Side-chain swaps in a minibinder against a DUF4364 protein

The target is a DUF4364 domain-containing protein from Eubacteriaceae: MENFQHKTEDKLIILYVLDKIKTGLTREQIAFIILQNLQTAYLDIQMYIDALIAEKMIWDHSGKLIISSKGSAMIAQLVDKIPAFTREMLSAFIAGNKQAIFKETRTDASYDEAGPGDFQVHLGLSENNLDLMQISVSCPNKEEALALCNAWKNNTQKIYAQIMSTLISG

The starting design is a minibinder of 78 residues: SWEAQQQIEAIERRYAPILAPLRAALAYVDYRLKNSGGLSQQEIQQLEQRKAELLEQIFDKTLEMDELKEEVAEAAEQ

Backbone model:
């Protein structure tokens, strides 16, 4: 229910990105592009991808998502309903950041209950099967544990960069 | 394939009276938002919600139309 107002625009943005990169992208590559440029939540991005697959707007070929002819026709009809600033920003990002987009990045976020009032949160970032960061923290309740997982998924690169900057420079 | 093309055109004619008013309504909402200096914050929020609803309706009806056109094209290939 929340974010219903942006659902269709965000689905069109996903189609726009895949129309620009016709060779296809993984779910994480799509999320990377969108999270670097927009305020859409990671889980919403994944749900919108699922909807587009169900609607046959994109095809899933072993984790590589490719725009279908139906999806290409849809974005061709509705591309001007994406704000021009947004389209320009995404196009420039794609053109200037292909190496970053195509590296294989995996983010992980989970929690488990280690005991009453003791939730263990596990946050991870890896690239090309190399673990870059693993964070484990304790939380007193499920709500805080879930909030940490969501914050990590929504802000992984920013958090990673901030932690590394702080550690290096003090 | 002439028959398939005639059926596709009939489908497009069926959806035109549904889609044209929606596109016109969306264009008006976009105009109001671009000229929002005299609008309250509540009025702007209402217009933005209307924009999202219209865009969803256009998307859904376009998807519905294109699915029917695909069924016709597939039947013609059989």
């Amino acid at each position: 229910m929340e974010n219903f107002q942006h659902k269709t625009e965000d689905k069109l943005i996903i189609l726009y990105v895949l129309d620009k990169i016709k060779t296809g992208l993984t779910r994480e590559q799509i999320a990377f592009i969108i999270l670097q440029n927009l305020q859409t939540a990671y889980l919403d991005i994944q749900m919108y991808i699922d909807a587009l697959i169900a609607e046959k707007m994109i095809w899933d070929h072993s984790g590589k998502l490719i725009i279908s002819s139906k999806g290409s026709a849809m974005i061709a009809q509705l591309v001007d309903k994406i704000p021009a600033f947004t389209r320009e920003m995404l196009s420039a990002f794609i053109a200037g950041n292909k190496q970053a987009i195509f590296k294989e990045t995996r983010t992980d976020a989970s929690y488990d209950e280690a005991g009453p009032g003791d939730f263990q949160v596990h946050l991870g970032l890896s690239e090309n099967n190399l673990d870059l960061m693993q964070i484990s923290v304790s939380c007193p309740n499920k709500e805080e544990a879930l909030a940490l997982c969501n914050a990590w998924k929504n802000n992984t690169q920013k958090i990673y960069a901030q932690i590394m900057s702080t550690l290096i420079s003090g | 394939s002439w028959e398939a093309q005639q059926q596709i055109e009939a489908i497009e004619r069926r959806y035109a009276p549904i889609l044209a008013p929606l596109r016109a309504a969306l264009a008006y909402v976009d105009y109001r938002l671009k000229n929002s200096g005299g609008l309250s914050q509540q009025e702007i929020q209402q217009l933005e919600q209307r924009k999202a609803e219209l865009l969803e309706q256009i998307f859904d009806k376009t998807l519905e139309m294109d699915e029917l056109k695909e069924e016709v094209a597939e039947a013609a290939e059989q």

The site on the target is mostly helical. It brings together T8, E9, K11 and L12 near the N-terminus, E55 and the loop residue M57 further along, and a helical stretch from K70 to K81. The target's F4 and Q5 lie in a loop at one end. The binder meets this surface mainly with its second helix, while its first helix comes near target K81.

All structures and binding effects described here are computed, and none has been measured. Each variant is made from the running best, initially the starting design, and is compared with it.

The swap D30E, in the binder's first helix, is predicted to stabilize the complex. D30 has no lasting contact with the target, whereas E30 forms a salt bridge with target K81. Elsewhere, binder T62 gains a contact with target Q77. Glutamate has the same charge as aspartate and one more methylene group, so the likely advantage is reach. This variant becomes the running best.

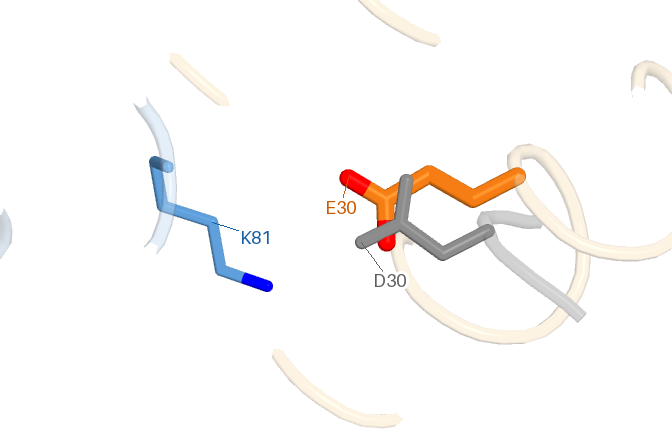
D30E beside target K81, with the old side chain in gray, the new one in orange and the target's residues in blue. Throughout, dashed lines are the polar contacts of just the one model drawn; a bond that most other predictions lack is treated as absent in the text.

Pairing R23F in the first helix with Q41D in the second leaves predicted binding essentially unchanged. R23 donates a hydrogen bond to the backbone of target Q77 but sits close to the like charge of target K81. F23 instead rests against target L78 and K81, while binder F59 loses target L78 and binder T62 loses target Q77. Position 41 makes no consistent contact in either form. The gains and losses may cancel, and neither swap is kept.

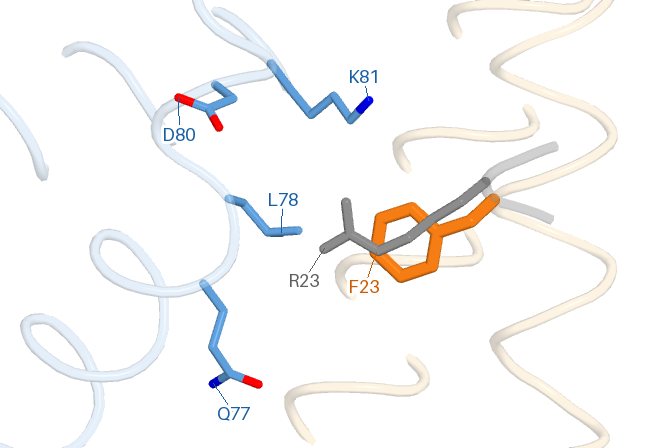
R23F with target Q77, L78, D80 and K81.

F59V, in the second helix, has a strongly negative predicted effect. The ring of F59 touches target T8, K11, L12, M57, M74 and L78, linking segments that are far apart in sequence. With valine, the binder cannot be placed reliably on the target. A short, branched side chain probably cannot fill this space, even though it is hydrophobic. F59 stays.

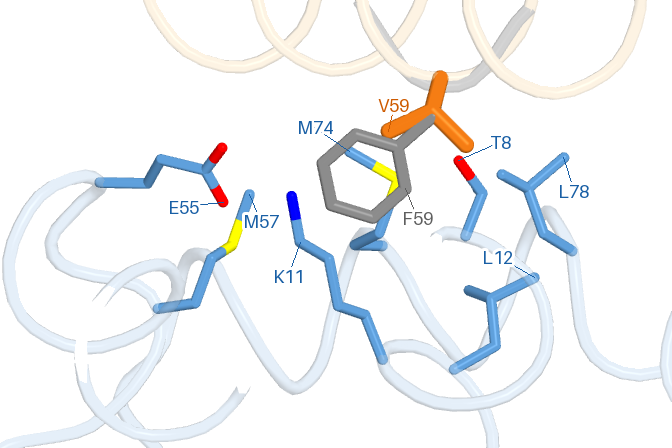
F59V laid onto the earlier design's pose, with target T8, K11, L12, E55, M57, M74 and L78.

Together, the second-helix swaps L55F and T62W are predicted to destabilize the complex greatly. In the running best, L55 lies against target T8, E9, L12 and K81, and T62 against target M74 and Q77. The variant yields no trustworthy arrangement of the two chains. Two larger aromatic groups may crowd the interface, but this pair cannot tell us how much each contributes. Both are dropped.

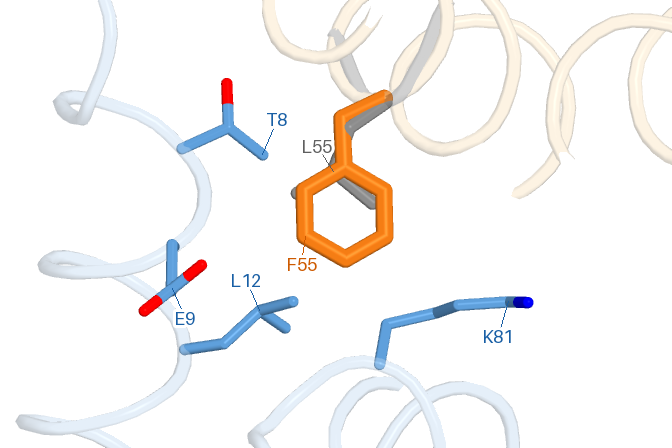
L55F superimposed on the earlier design's pose, with target T8, E9, L12 and K81.

With L55E, predicted binding is sharply reduced, and the binder's position is again uncertain. Leucine's neighbors on the target include E9 and K81, so a charge might seem at home here. However, those side chains also have hydrocarbon stems, which can form a nonpolar surface with target T8 and L12. Glutamate would probably have to shed water there and might be repelled by E9. Leucine is retained.

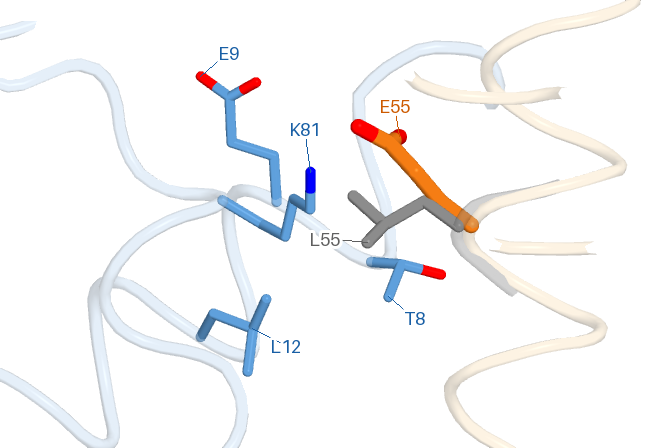
L55E laid onto the earlier design's pose, with target T8, E9, L12 and K81.

Further along the second helix, D66L has a strongly positive predicted effect. D66 makes a hydrogen bond to target Q77, while L66 settles against target K70, A73 and M74. Alanine, methionine and the stem of a lysine offer a nonpolar patch, and covering it with leucine appears to outweigh both the lost hydrogen bond and a lost salt bridge between binder E67 and target K70. The running best now carries D30E and D66L.

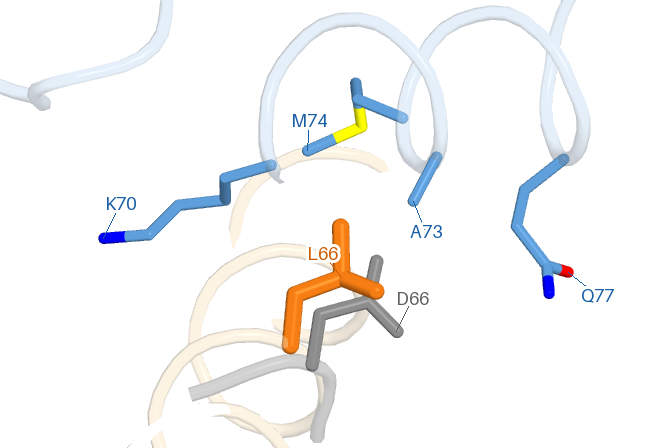
D66L with target K70, A73, M74 and Q77.

Q49R and E56H, both in the second helix, are together predicted to be about neutral. Q49 only grazes target M1, F4 and Q5, and R49 only grazes Q5. At position 56, glutamate and histidine both lean on target F4. The swaps change the charge but add no firm contact, which suggests that this edge of the site is tolerant. The running best stays as it is.

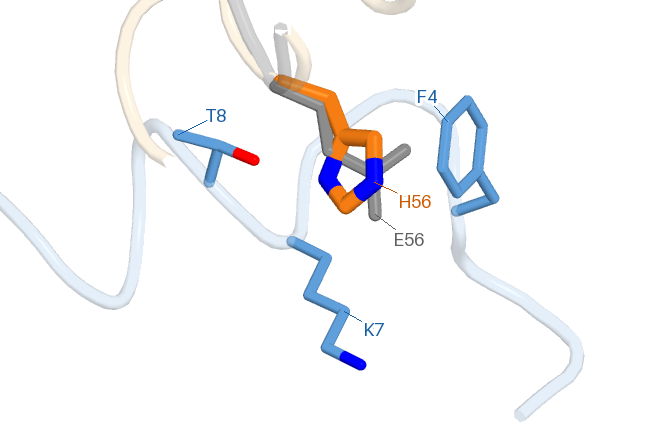
E56H with target F4, K7 and T8.

F59K is predicted to destabilize the complex severely. The modelled binder has no dependable placement, so there are no lysine contacts to compare with those of the ring. Lysine is long, but it is slender and ends in a charge. It presumably covers target L12, M57, M74 and L78 poorly, and it would bring a positive group near target K11. The swap is discarded.

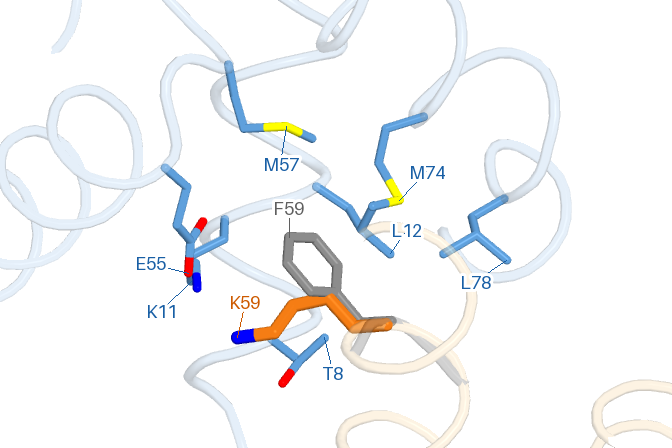
F59K superimposed on the earlier design's pose, with target T8, K11, L12, E55, M57, M74 and L78.

A variant with A4E in the first helix and L66Q in the second shows greatly reduced predicted binding. Neither residue at binder position 4 engages the target consistently. Q66 keeps leucine's contact with target A73 but loses K70 and M74. Binder E67 regains its salt bridge with target K70, and binder E70 also lies against that lysine, yet these do not compensate. The swaps are not tested separately, but lost nonpolar contact at position 66 is a plausible cause and agrees with D66L. Neither is carried forward.

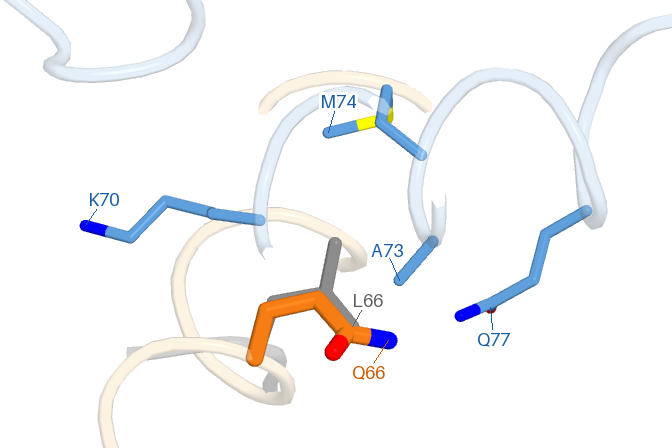
L66Q with target K70, A73, M74 and Q77.

For L55W, the predicted effect is strongly negative. W55 still touches target T8, L12 and K81, though no longer E9. The disturbance also spreads: binder E30 loses its salt bridge with target K81, and binder I58 and F59 both lose target L78. Binder L63 gains target M74, and binder E67 pairs with target K70. The bulky indole seems to fit only by shifting the surrounding interface, so L55 remains.

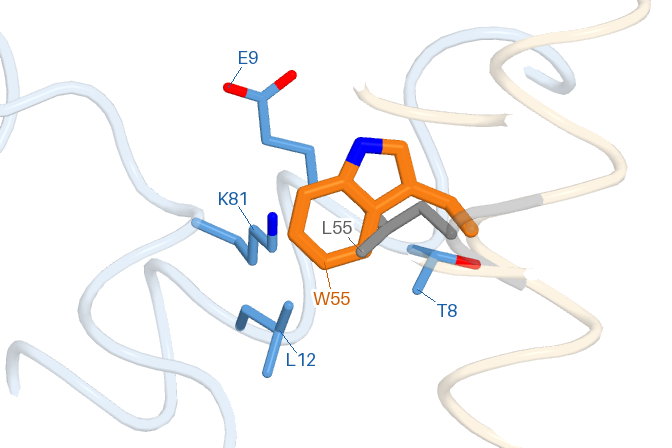
L55W with target T8, E9, L12 and K81.

Predicted binding is improved by T62I and E67N, made together in the second helix. I62 keeps threonine's contacts with target M74 and Q77 and adds L78. Isoleucine is branched like threonine but has an ethyl group in place of the hydroxyl, which should suit methionine and leucine neighbors. N67 forms a hydrogen bond to target K70, which E67 only brushes. Meanwhile, binder R23 gains a hydrogen bond to target Q77, and binder I58 loses target L78. Either swap or both could account for the gain, and both join the running best.

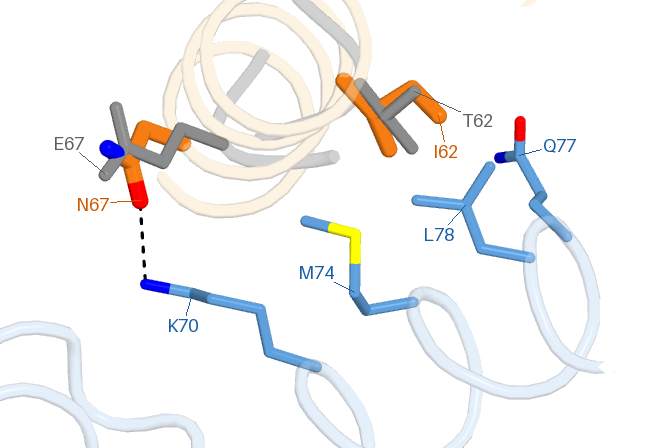
T62I and E67N with target K70, M74, Q77 and L78.

L63K, in the same helix, leaves predicted binding about where it was. Like leucine, K63 lies along target E55 and M57, and it adds a salt bridge with E55. Binder F59, however, loses its contact with target M57. That loss may offset the new charge pair, or the pair may be worth little in competition with water. The running best keeps L63.

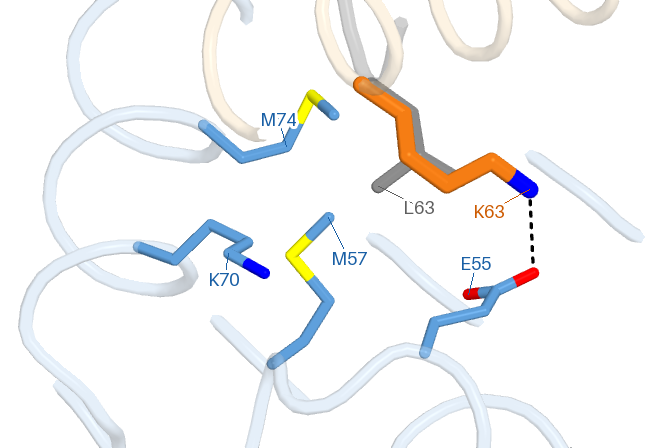
L63K with target E55, M57, K70 and M74.

L55H is predicted to destabilize the complex. Histidine preserves leucine's contacts with target T8 and K81 but gives up E9 and L12. Its flat, polar ring probably matches this surface less well than a branched hydrocarbon, which is consistent with the other replacements at position 55. The swap is not adopted.

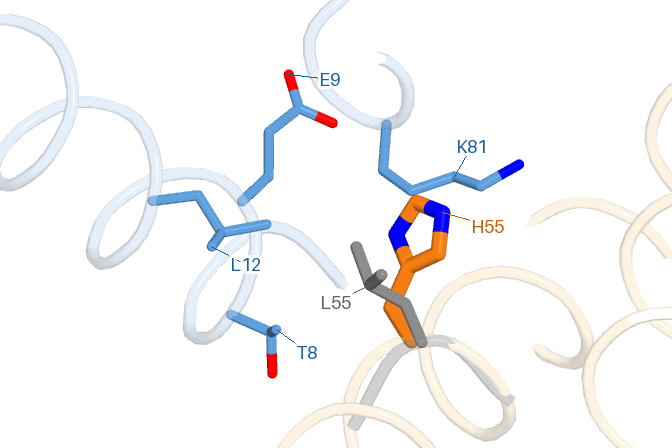
L55H with target T8, E9, L12 and K81.

Toward the end of the second helix, E70Y has a roughly neutral predicted effect. Binder E70 forms a salt bridge with target K70. Tyrosine replaces this with a hydrogen bond to the backbone of target S69 and packing against target S69 and K70. The two ways of meeting this edge appear to be of similar value, and E70 stays.

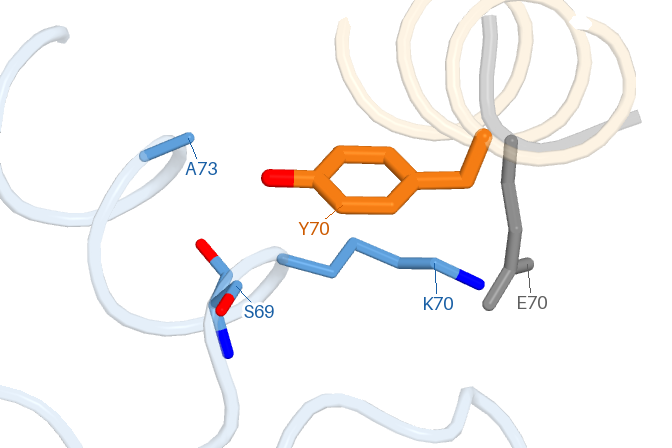
E70Y with target S69, K70 and A73.

Predicted binding is much reduced by F59E. Glutamate touches target T8 and M74 and forms a salt bridge with target K11, but the ring's contacts with L12, M57 and L78 are gone. Its carboxylate also sits near the like charge of target E55. As with valine and lysine, the likely problem is lost hydrophobic coverage, for which a salt bridge is a poor substitute here. Phenylalanine is kept.

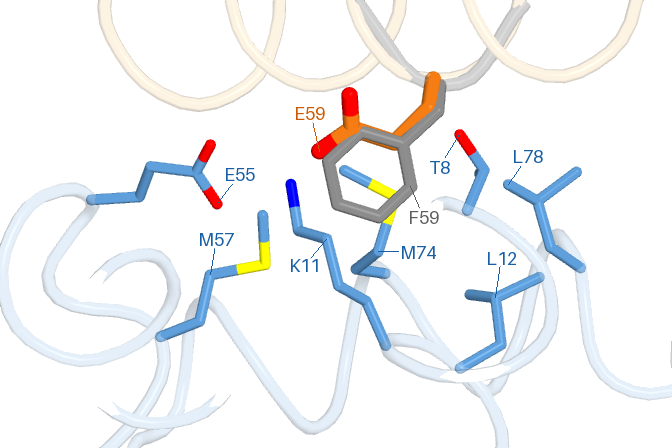
F59E with target T8, K11, L12, E55, M57, M74 and L78.

With M65L in the second helix, predicted binding is effectively unchanged. M65 makes only a glancing contact with target Q77, and L65 has no persistent contact at all. There seems to be little at stake at this position, and the swap is left out.

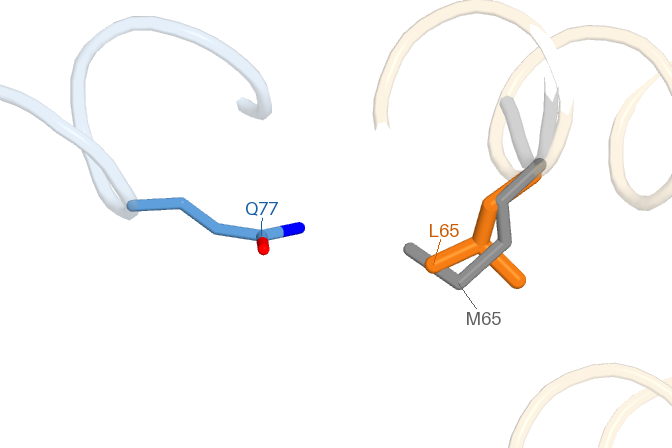
M65L with target Q77.

The best design overall carries D30E, T62I, D66L and E67N. Its predicted binding is greatly improved over the start, and its interface is modelled with confidence.

Its sequence is: SWEAQQQIEAIERRYAPILAPLRAALAYVEYRLKNSGGLSQQEIQQLEQRKAELLEQIFDKILEMLNLKEEVAEAAEQ

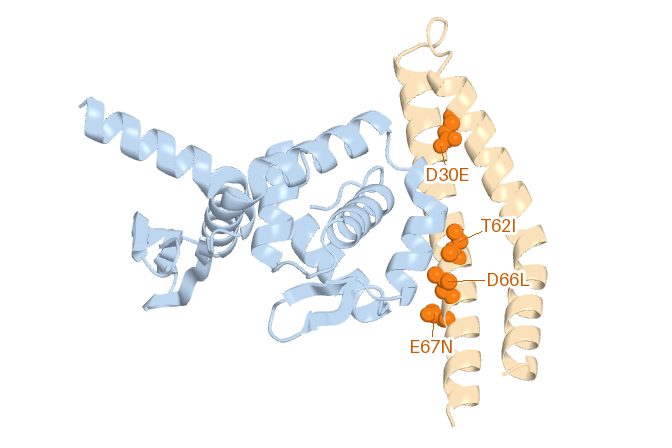
The whole final complex, with the target in pale blue, the binder in pale orange and the side chains that differ from the start as orange spheres.

Against this target, the predictions favor a hydrophobic face along the binder's second helix. Position 59 is best served by phenylalanine, whose ring reaches target L12, M57, M74 and L78. Position 55 favors leucine, against target T8, E9, L12 and K81. Position 66 also favors leucine, over target K70, A73 and M74. Isoleucine at 62 extends this face, although its predicted benefit is seen only together with asparagine at 67.

Around that face, the predictions favor polar side chains that reach their partners, most clearly glutamate at binder position 30 for target K81. Binder positions 23, 41, 49, 56, 63, 65 and 70 tolerate the swaps tried without a clear predicted gain. The choices to avoid are a small or charged residue at 59, a charged or aromatic one at 55, and a polar one at 66, even when the change brings a new salt bridge.